Nanobody design against the exodeoxyribonuclease 7 small subunit

The target is the exodeoxyribonuclease 7 small subunit from Actinomycetes: MATDPQPDQEQTDVADLSYEEARQELIELVARLEGGQAGLEESMRLWQRGEALAAHCEAWLDKAEASLGSEGTSEE

The starting nanobody, numbered sequentially rather than by an antibody scheme: QLQLVESGGGLVQAGGSLRLSCTASGSRSPEGWFRQGPGKEREFVAYILGSRGSPYYADSVKGRFTISRDNAKNTLYLQMNSLKSEDTAVYYCAALGPSPGEDPVWGKGTRVTVSS

The two are predicted to dock like this:
């Protein structure tokens, strides 16, 4: 599948992102918030999307942890 | 009915410390702090993302401010150390749910004045 051609101003559904895509977008979003570049309305949009991205990443990590622990819960 | 109640603002000398608190009603947790200085736009200060609780800070406050959360009390804290005059602002606590249609909830603001 071709990578998305979408412009930066359109928001791709978080559910469609891979873990790495979501993590990278979260890093960039956080950098924008931390740098103080966004006005208030944009900061609130970035915050809302950041929550969605974080939840997506956490769901992936939870699935990975579940896969890891399903085979006996021990050192393997 | 979600309400945010802030406390801890006041007058402090440069180099001093203050701790802000923000308590939310109900099951929702406050997750972020913003501030608005004189003649400036309201800006992001600190935020906790996700259930794992990762903190993020505006570059202007990194290393000096610490955000933390007490889930048992639905309370968000902002520990402010090494305060500078440019930290003078009204500080706002905010709760913004993950749902796209949900309006943010702001506290009334608490004033921090840093004298040099």

Every structure described here, and every gain, loss or neutral effect, is a computational estimate rather than a measurement.

P30S/S51Q scores above the starting nanobody and becomes the best design so far. In the binder's CDR1, Pro30 has no stable contact, whereas Ser30 hydrogen-bonds to target Trp47 and rests against both it and Glu51. In CDR2, Gln51 keeps the backbone hydrogen bond to target Glu58 but loses serine's side-chain bond. Binder Glu31 also eases away from Trp47. The new hydroxyl at position 30 may explain the gain, though neither change is tested alone.

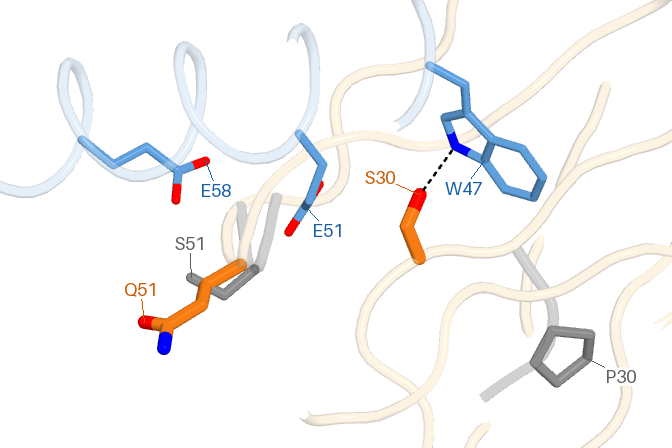
P30S/S51Q near target Trp47, Glu51 and Glu58, with the old binder laid onto the new pose, old side chains in gray, new ones in orange and target residues in blue. Only one of the repeated predictions is pictured each time, with dashes for its possible hydrogen bonds; the text goes by what most predictions agree on, which may be fewer bonds.

L49W/G101Q scores below the best design so far. Binder Leu49 lies against target Gly50, Glu51 and Ala54, and tryptophan extends this to Leu26 and Val30. In CDR3, Gly101 grazes target Gln48, while Gln101 finds no lasting partner. The indole may be too bulky for this helix surface despite its wider reach, but the glutamine could also be responsible.

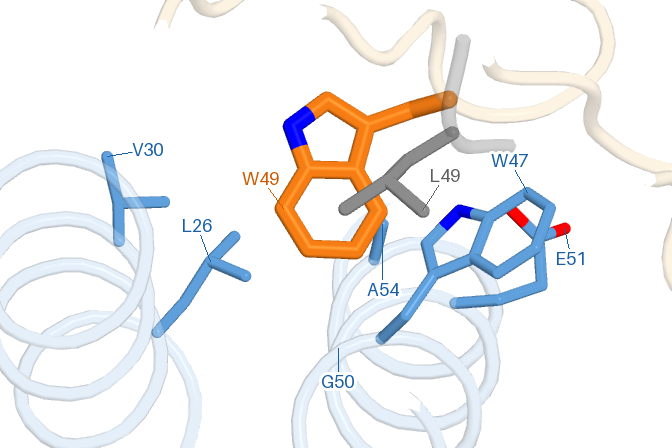
L49W among target Leu26, Val30, Trp47, Gly50, Glu51 and Ala54.

With L96P, predicted affinity falls. Leu96 in the binder's CDR3 covers target Trp47, Gln48 and Glu51, and proline no longer reaches Gln48. Binder Ser30 gains a hydrogen bond to Glu51 but loses its packing against Trp47, and binder Arg52 loses target Leu61 and its salt bridge to Asp62. These scattered effects suggest that the shorter, more rigid residue shifts how the nanobody sits.

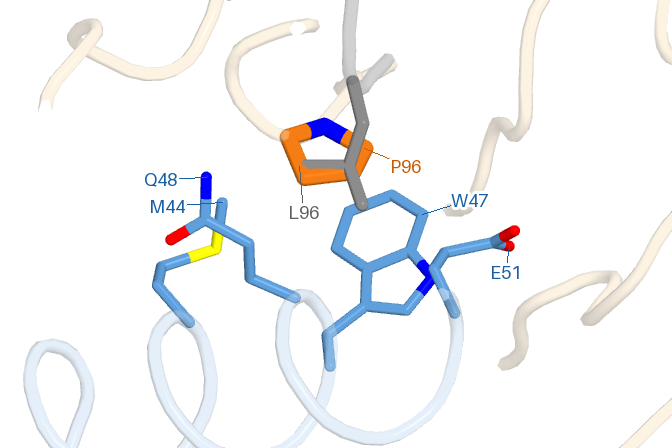
L96P near target Met44, Trp47, Gln48 and Glu51, with the old binder laid onto the new pose.

Y47R underperforms in silico. The binder's framework Tyr47 contacts target Leu33 and Trp47. Arginine stays against Trp47, hydrogen-bonds to its backbone and forms a salt bridge with target Glu51, but gives up Leu33. Binder Ser30 and Tyr56 add contacts with target Glu51 and Glu34, respectively. The extra interactions apparently do not repay the cost of placing a charge in a largely hydrophobic patch.

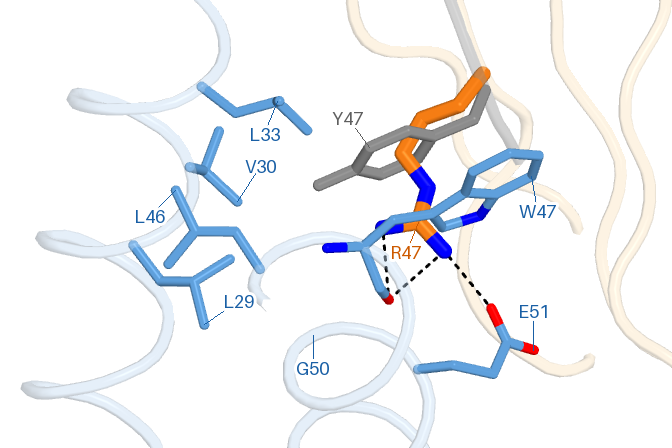
Y47R with target Val30, Leu33, Trp47, Glu51 and their neighbours.

G53R/A95Y is expected to hurt. Binder Gly53 in CDR2 only brushes target Glu58, and arginine makes no persistent contact despite its complementary charge. At the base of CDR3, residue 95 skims target Trp47 as either alanine or tyrosine. Binder Glu102 loses its backbone hydrogen bond to target Gln48, so the added bulk may disturb the loops without enlarging the interface.

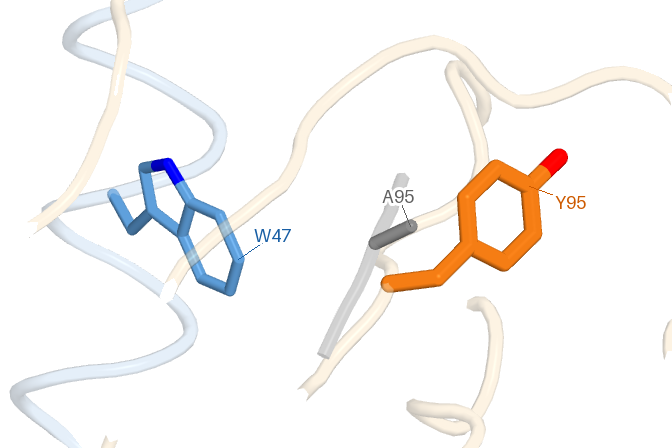
A95Y beside target Trp47.

Predicted affinity falls with A94M. Binder Ala94 sits against target Trp47, and methionine also reaches Met44. Binder Leu49 picks up target Leu26 and Ser30 gains a bond to target Glu51, but Ser30 loses its hold on Trp47, and binder Glu41 loses its hydrogen bond to the backbone of target Leu40. A small residue here probably leaves room for Trp47 to settle among its other partners.

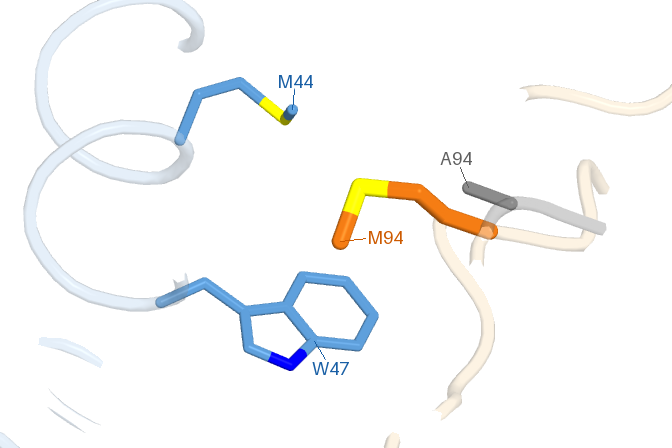
A94M beside target Met44 and Trp47.

S30P/L49R scores far below the best design so far. No reliable pose emerges, so it is unclear what replaces the Ser30 bond to target Trp47 or the Leu49 contacts around target Ala54. Proline removes the hydroxyl, and arginine puts a long, charged chain where leucine lies close to the helix. The starting nanobody docks with Pro30, which casts suspicion on arginine or the combination.

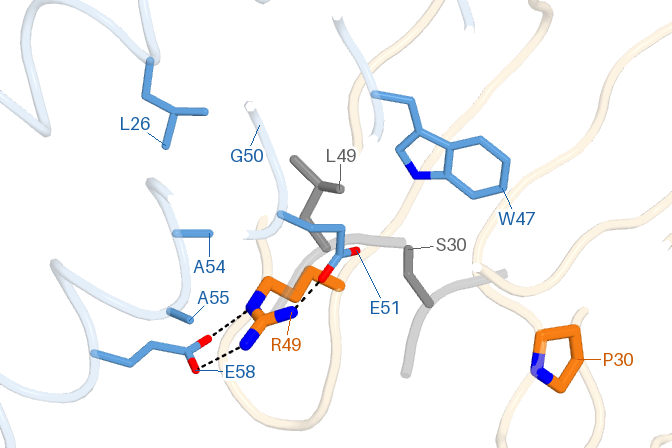
S30P/L49R with target Leu26, Trp47, Glu51, Ala54, Glu58 and nearby residues.

E102H leaves predicted affinity about the same and is not kept. Either residue at this CDR3 position makes a backbone hydrogen bond to target Gln48. A main-chain contact need not depend on the side chain, which probably explains the tolerance.

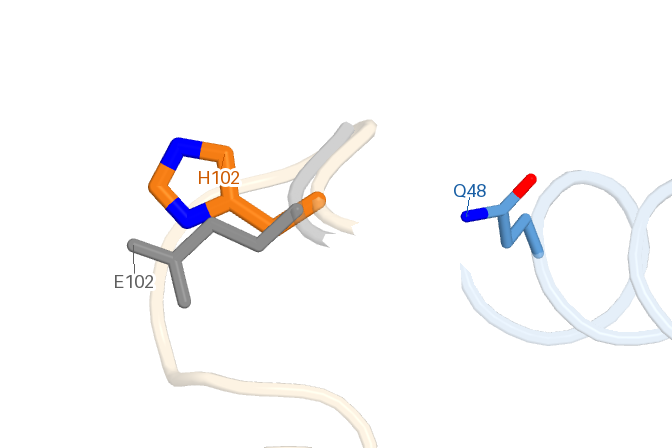
E102H beside target Gln48.

S29R scores about level with the best design so far and is set aside. Ser29 in CDR1 is only just within reach of target Glu51. Arginine lies against that glutamate without forming a salt bridge, and the added contact seems to be worth little.

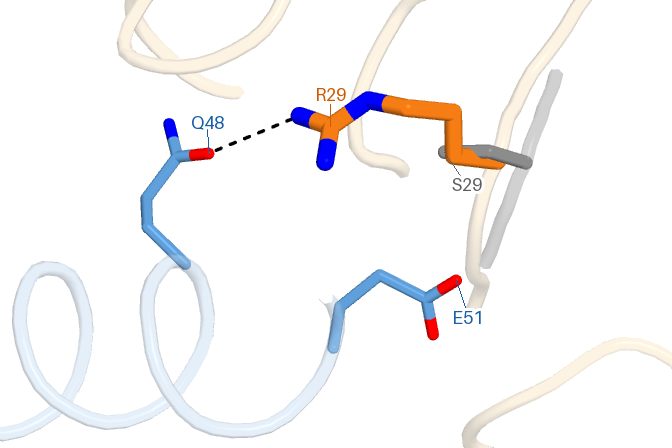
S29R near target Gln48 and Glu51.

G101L is expected to make little difference, and glycine stays. Both residues make only glancing contact with target Gln48, so this part of CDR3 appears to offer leucine no hydrophobic surface to cover.

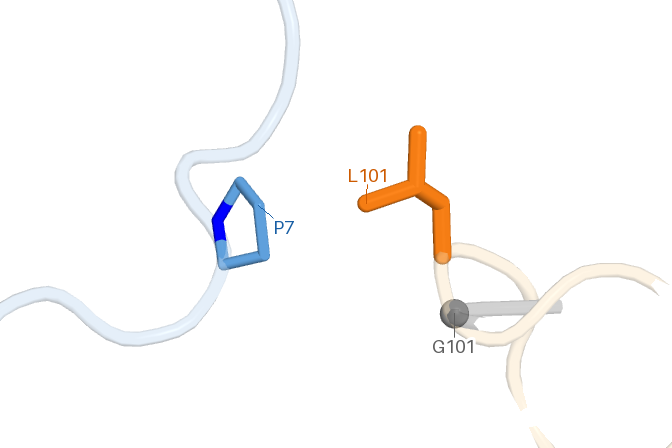
G101L shown with target Pro7.

With L49H/A94W, predicted affinity falls sharply. The binder can no longer be placed with confidence, leaving its new contacts unknown. The changes put a polar ring where Leu49 meets target Gly50, Glu51 and Ala54, and a very large ring where Ala94 meets target Trp47. Crowding at position 94 would agree with the A94M result, although the two effects cannot be separated.

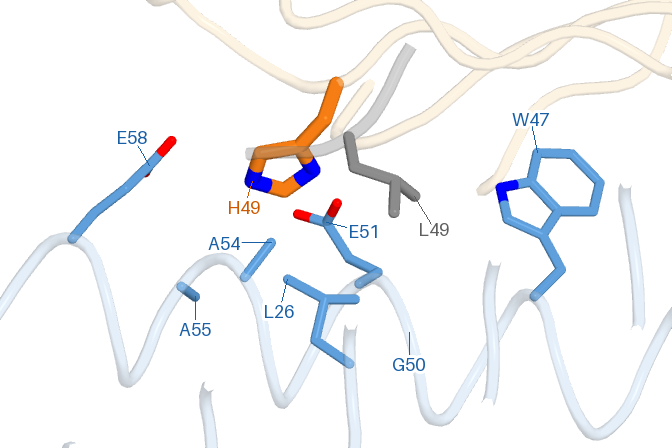
L49H laid onto the earlier design's pose, with target residues including Gly50, Glu51 and Ala54.

R52T is roughly neutral in silico and is not carried forward. Arg52 in CDR2 lies against target Glu58 and Leu61 and forms salt bridges with Asp62 and Glu65. Threonine gives these up, keeps the backbone hydrogen bond to Glu58 and adds a side-chain bond to it. Either the new bond compensates, or the salt bridges contribute little, as is common for charges exposed to water.

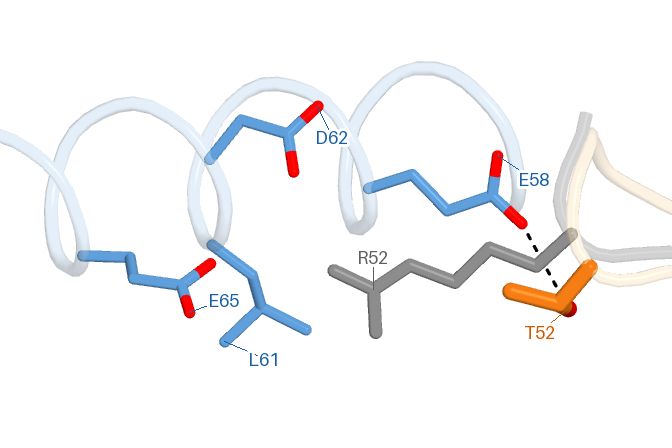
R52T with target Glu58, Leu61, Asp62 and Glu65.

L49V/A95V underperforms the best design so far in silico. The shorter Val49 hardly reaches target Gly50, Glu51 and Ala54, which leucine covers, while Val95 remains as marginal to target Trp47 as alanine. Binder Ser30 switches its hydrogen bond from Trp47 to Glu51. Lost packing at position 49 is a plausible cause, though a branched residue at 95 may contribute.

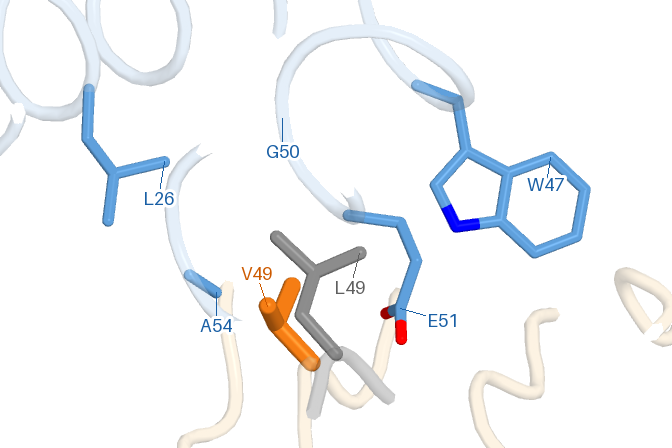
L49V among target Leu26, Trp47, Gly50, Glu51 and Ala54.

Predicted affinity holds about steady with E31D, which is not adopted. This CDR1 residue keeps its charge and only grazes target Trp47 at either length, so there seems little to gain or lose.

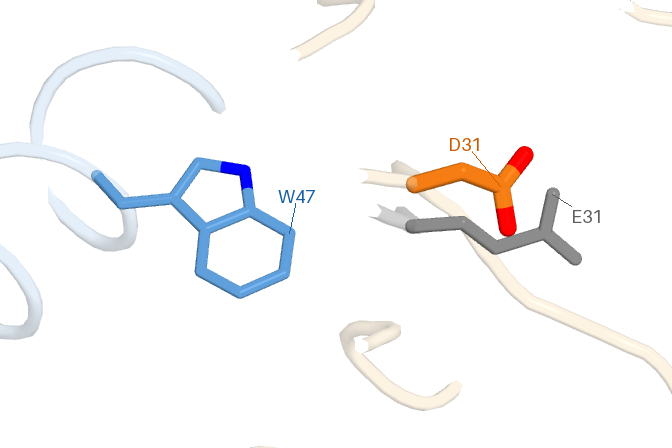
E31D beside target Trp47.

Y47F is expected to help, and it joins P30S/S51Q in the best design so far. Binder Phe47 touches target Leu33 and Trp47 just as tyrosine does, so the contacts do not explain the gain. Removing the hydroxyl may suit these nonpolar surroundings, in keeping with the result for arginine.

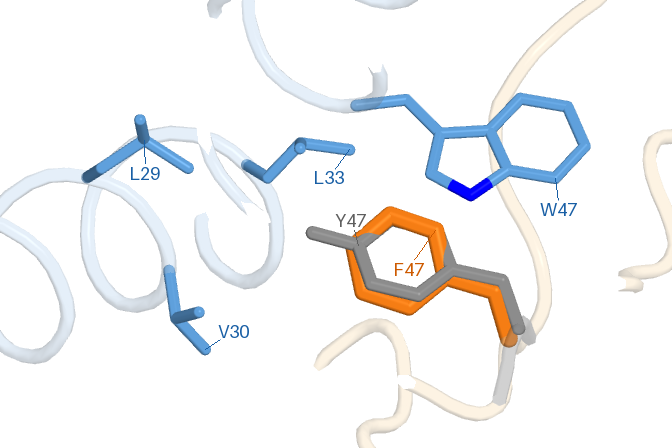
Y47F with target Leu29, Val30, Leu33 and Trp47.

F47V/P104V outperforms that design in silico, and both changes are kept. Binder Val47 retains target Trp47 but loses Leu33, while Val104 in CDR3 contacts target Met44 and Trp47 as proline does. Binder Tyr57 gains a backbone hydrogen bond to target Glu34, binder Asp59 stops packing against that glutamate, and binder Gly101 loses a backbone bond to target Gln48. The valines may allow a better fit around Trp47, but neither can be credited alone. In this combination, position 47 does not need an aromatic ring.

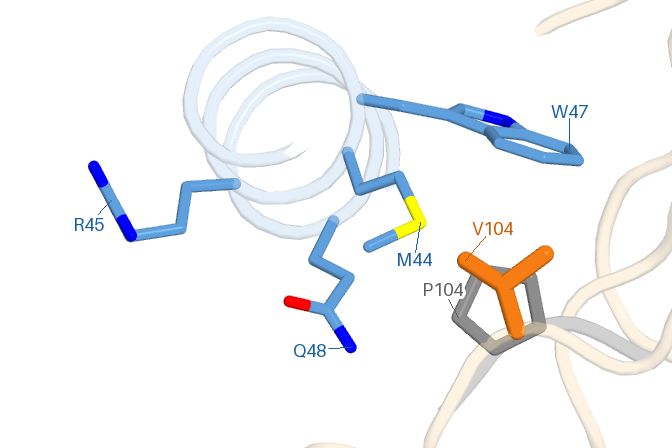
P104V with target Met44, Arg45, Trp47 and Gln48.

S30N/G50Q scores far below the best design so far and yields no dependable pose. Before the changes, binder Ser30 hydrogen-bonds to target Trp47, and binder Gly50 makes a backbone hydrogen bond to target Glu51. Both small residues sit close to the helix, so larger amides may not fit, and glutamine may also restrict a CDR2 backbone shape that glycine allows.

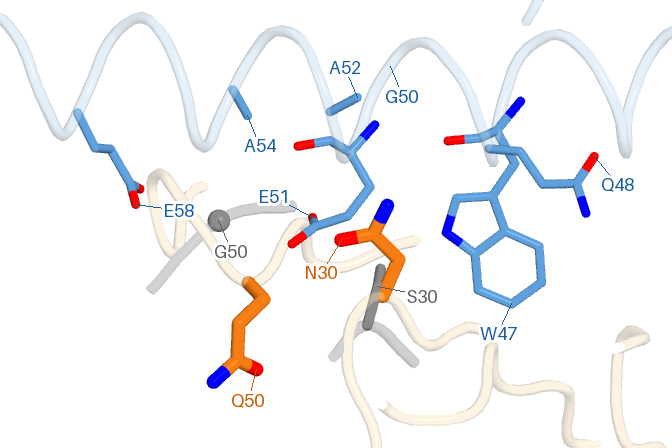
S30N/G50Q laid onto the earlier design's pose, with target residues including Trp47, Glu51, Ala54 and Glu58.

The best design overall carries P30S/Y47V/S51Q/P104V, scores far above the starting nanobody and has a confidently predicted interface: QLQLVESGGGLVQAGGSLRLSCTASGSRSSEGWFRQGPGKEREFVAVILGQRGSPYYADSVKGRFTISRDNAKNTLYLQMNSLKSEDTAVYYCAALGPSPGEDVVWGKGTRVTVSS

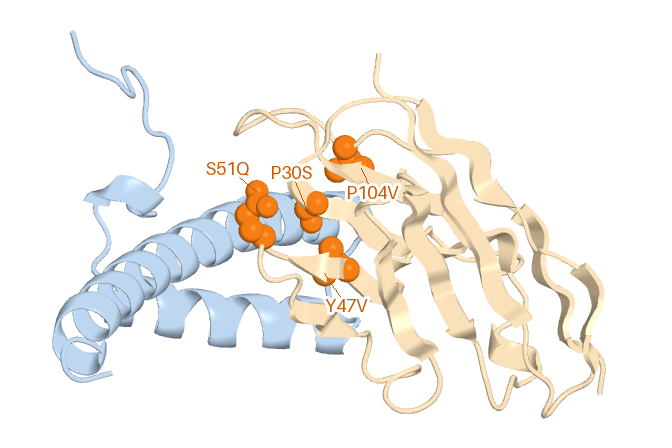
The whole final complex, with the target in pale blue, the binder in pale orange and side chains that differ from the start as orange spheres.

The predictions favor a binder that surrounds target Trp47 with closely fitting, mostly nonpolar side chains: Phe34, Val47, Ala94, Leu96 and Val104, with a small Ser30 supplying a hydrogen bond. Binder position 47 does best with a hydrophobic residue. Leucine is preferred at 49, against target Gly50 and Glu51, although every alternative is tested alongside another change. Binder Phe34 and Trp106 cover target Leu40, while binder Phe44 and Tyr56 cover target Leu33 and Val30, respectively. None of these aromatics is varied, so their importance is inferred from contacts alone.

Around this core, the modelled interface uses backbone hydrogen bonds from binder Gly50 to target Glu51, Gln51 and Arg52 to target Glu58, Tyr57 and Asp59 to target Glu34, and Glu102 to target Gln48. Binder Arg52 and Lys62 add salt bridges to target Asp62 and Glu34. Binder positions 29, 31, 52, 101 and 102 each tolerate the single change tried, without benefit. The predictions argue against bulk at 94, proline at 96 and arginine at 47 and, on the evidence of paired changes, against replacing Ser30, Leu49 or Gly50 or enlarging Ala95. They favor preserving the fit around Trp47 over simply adding contacts.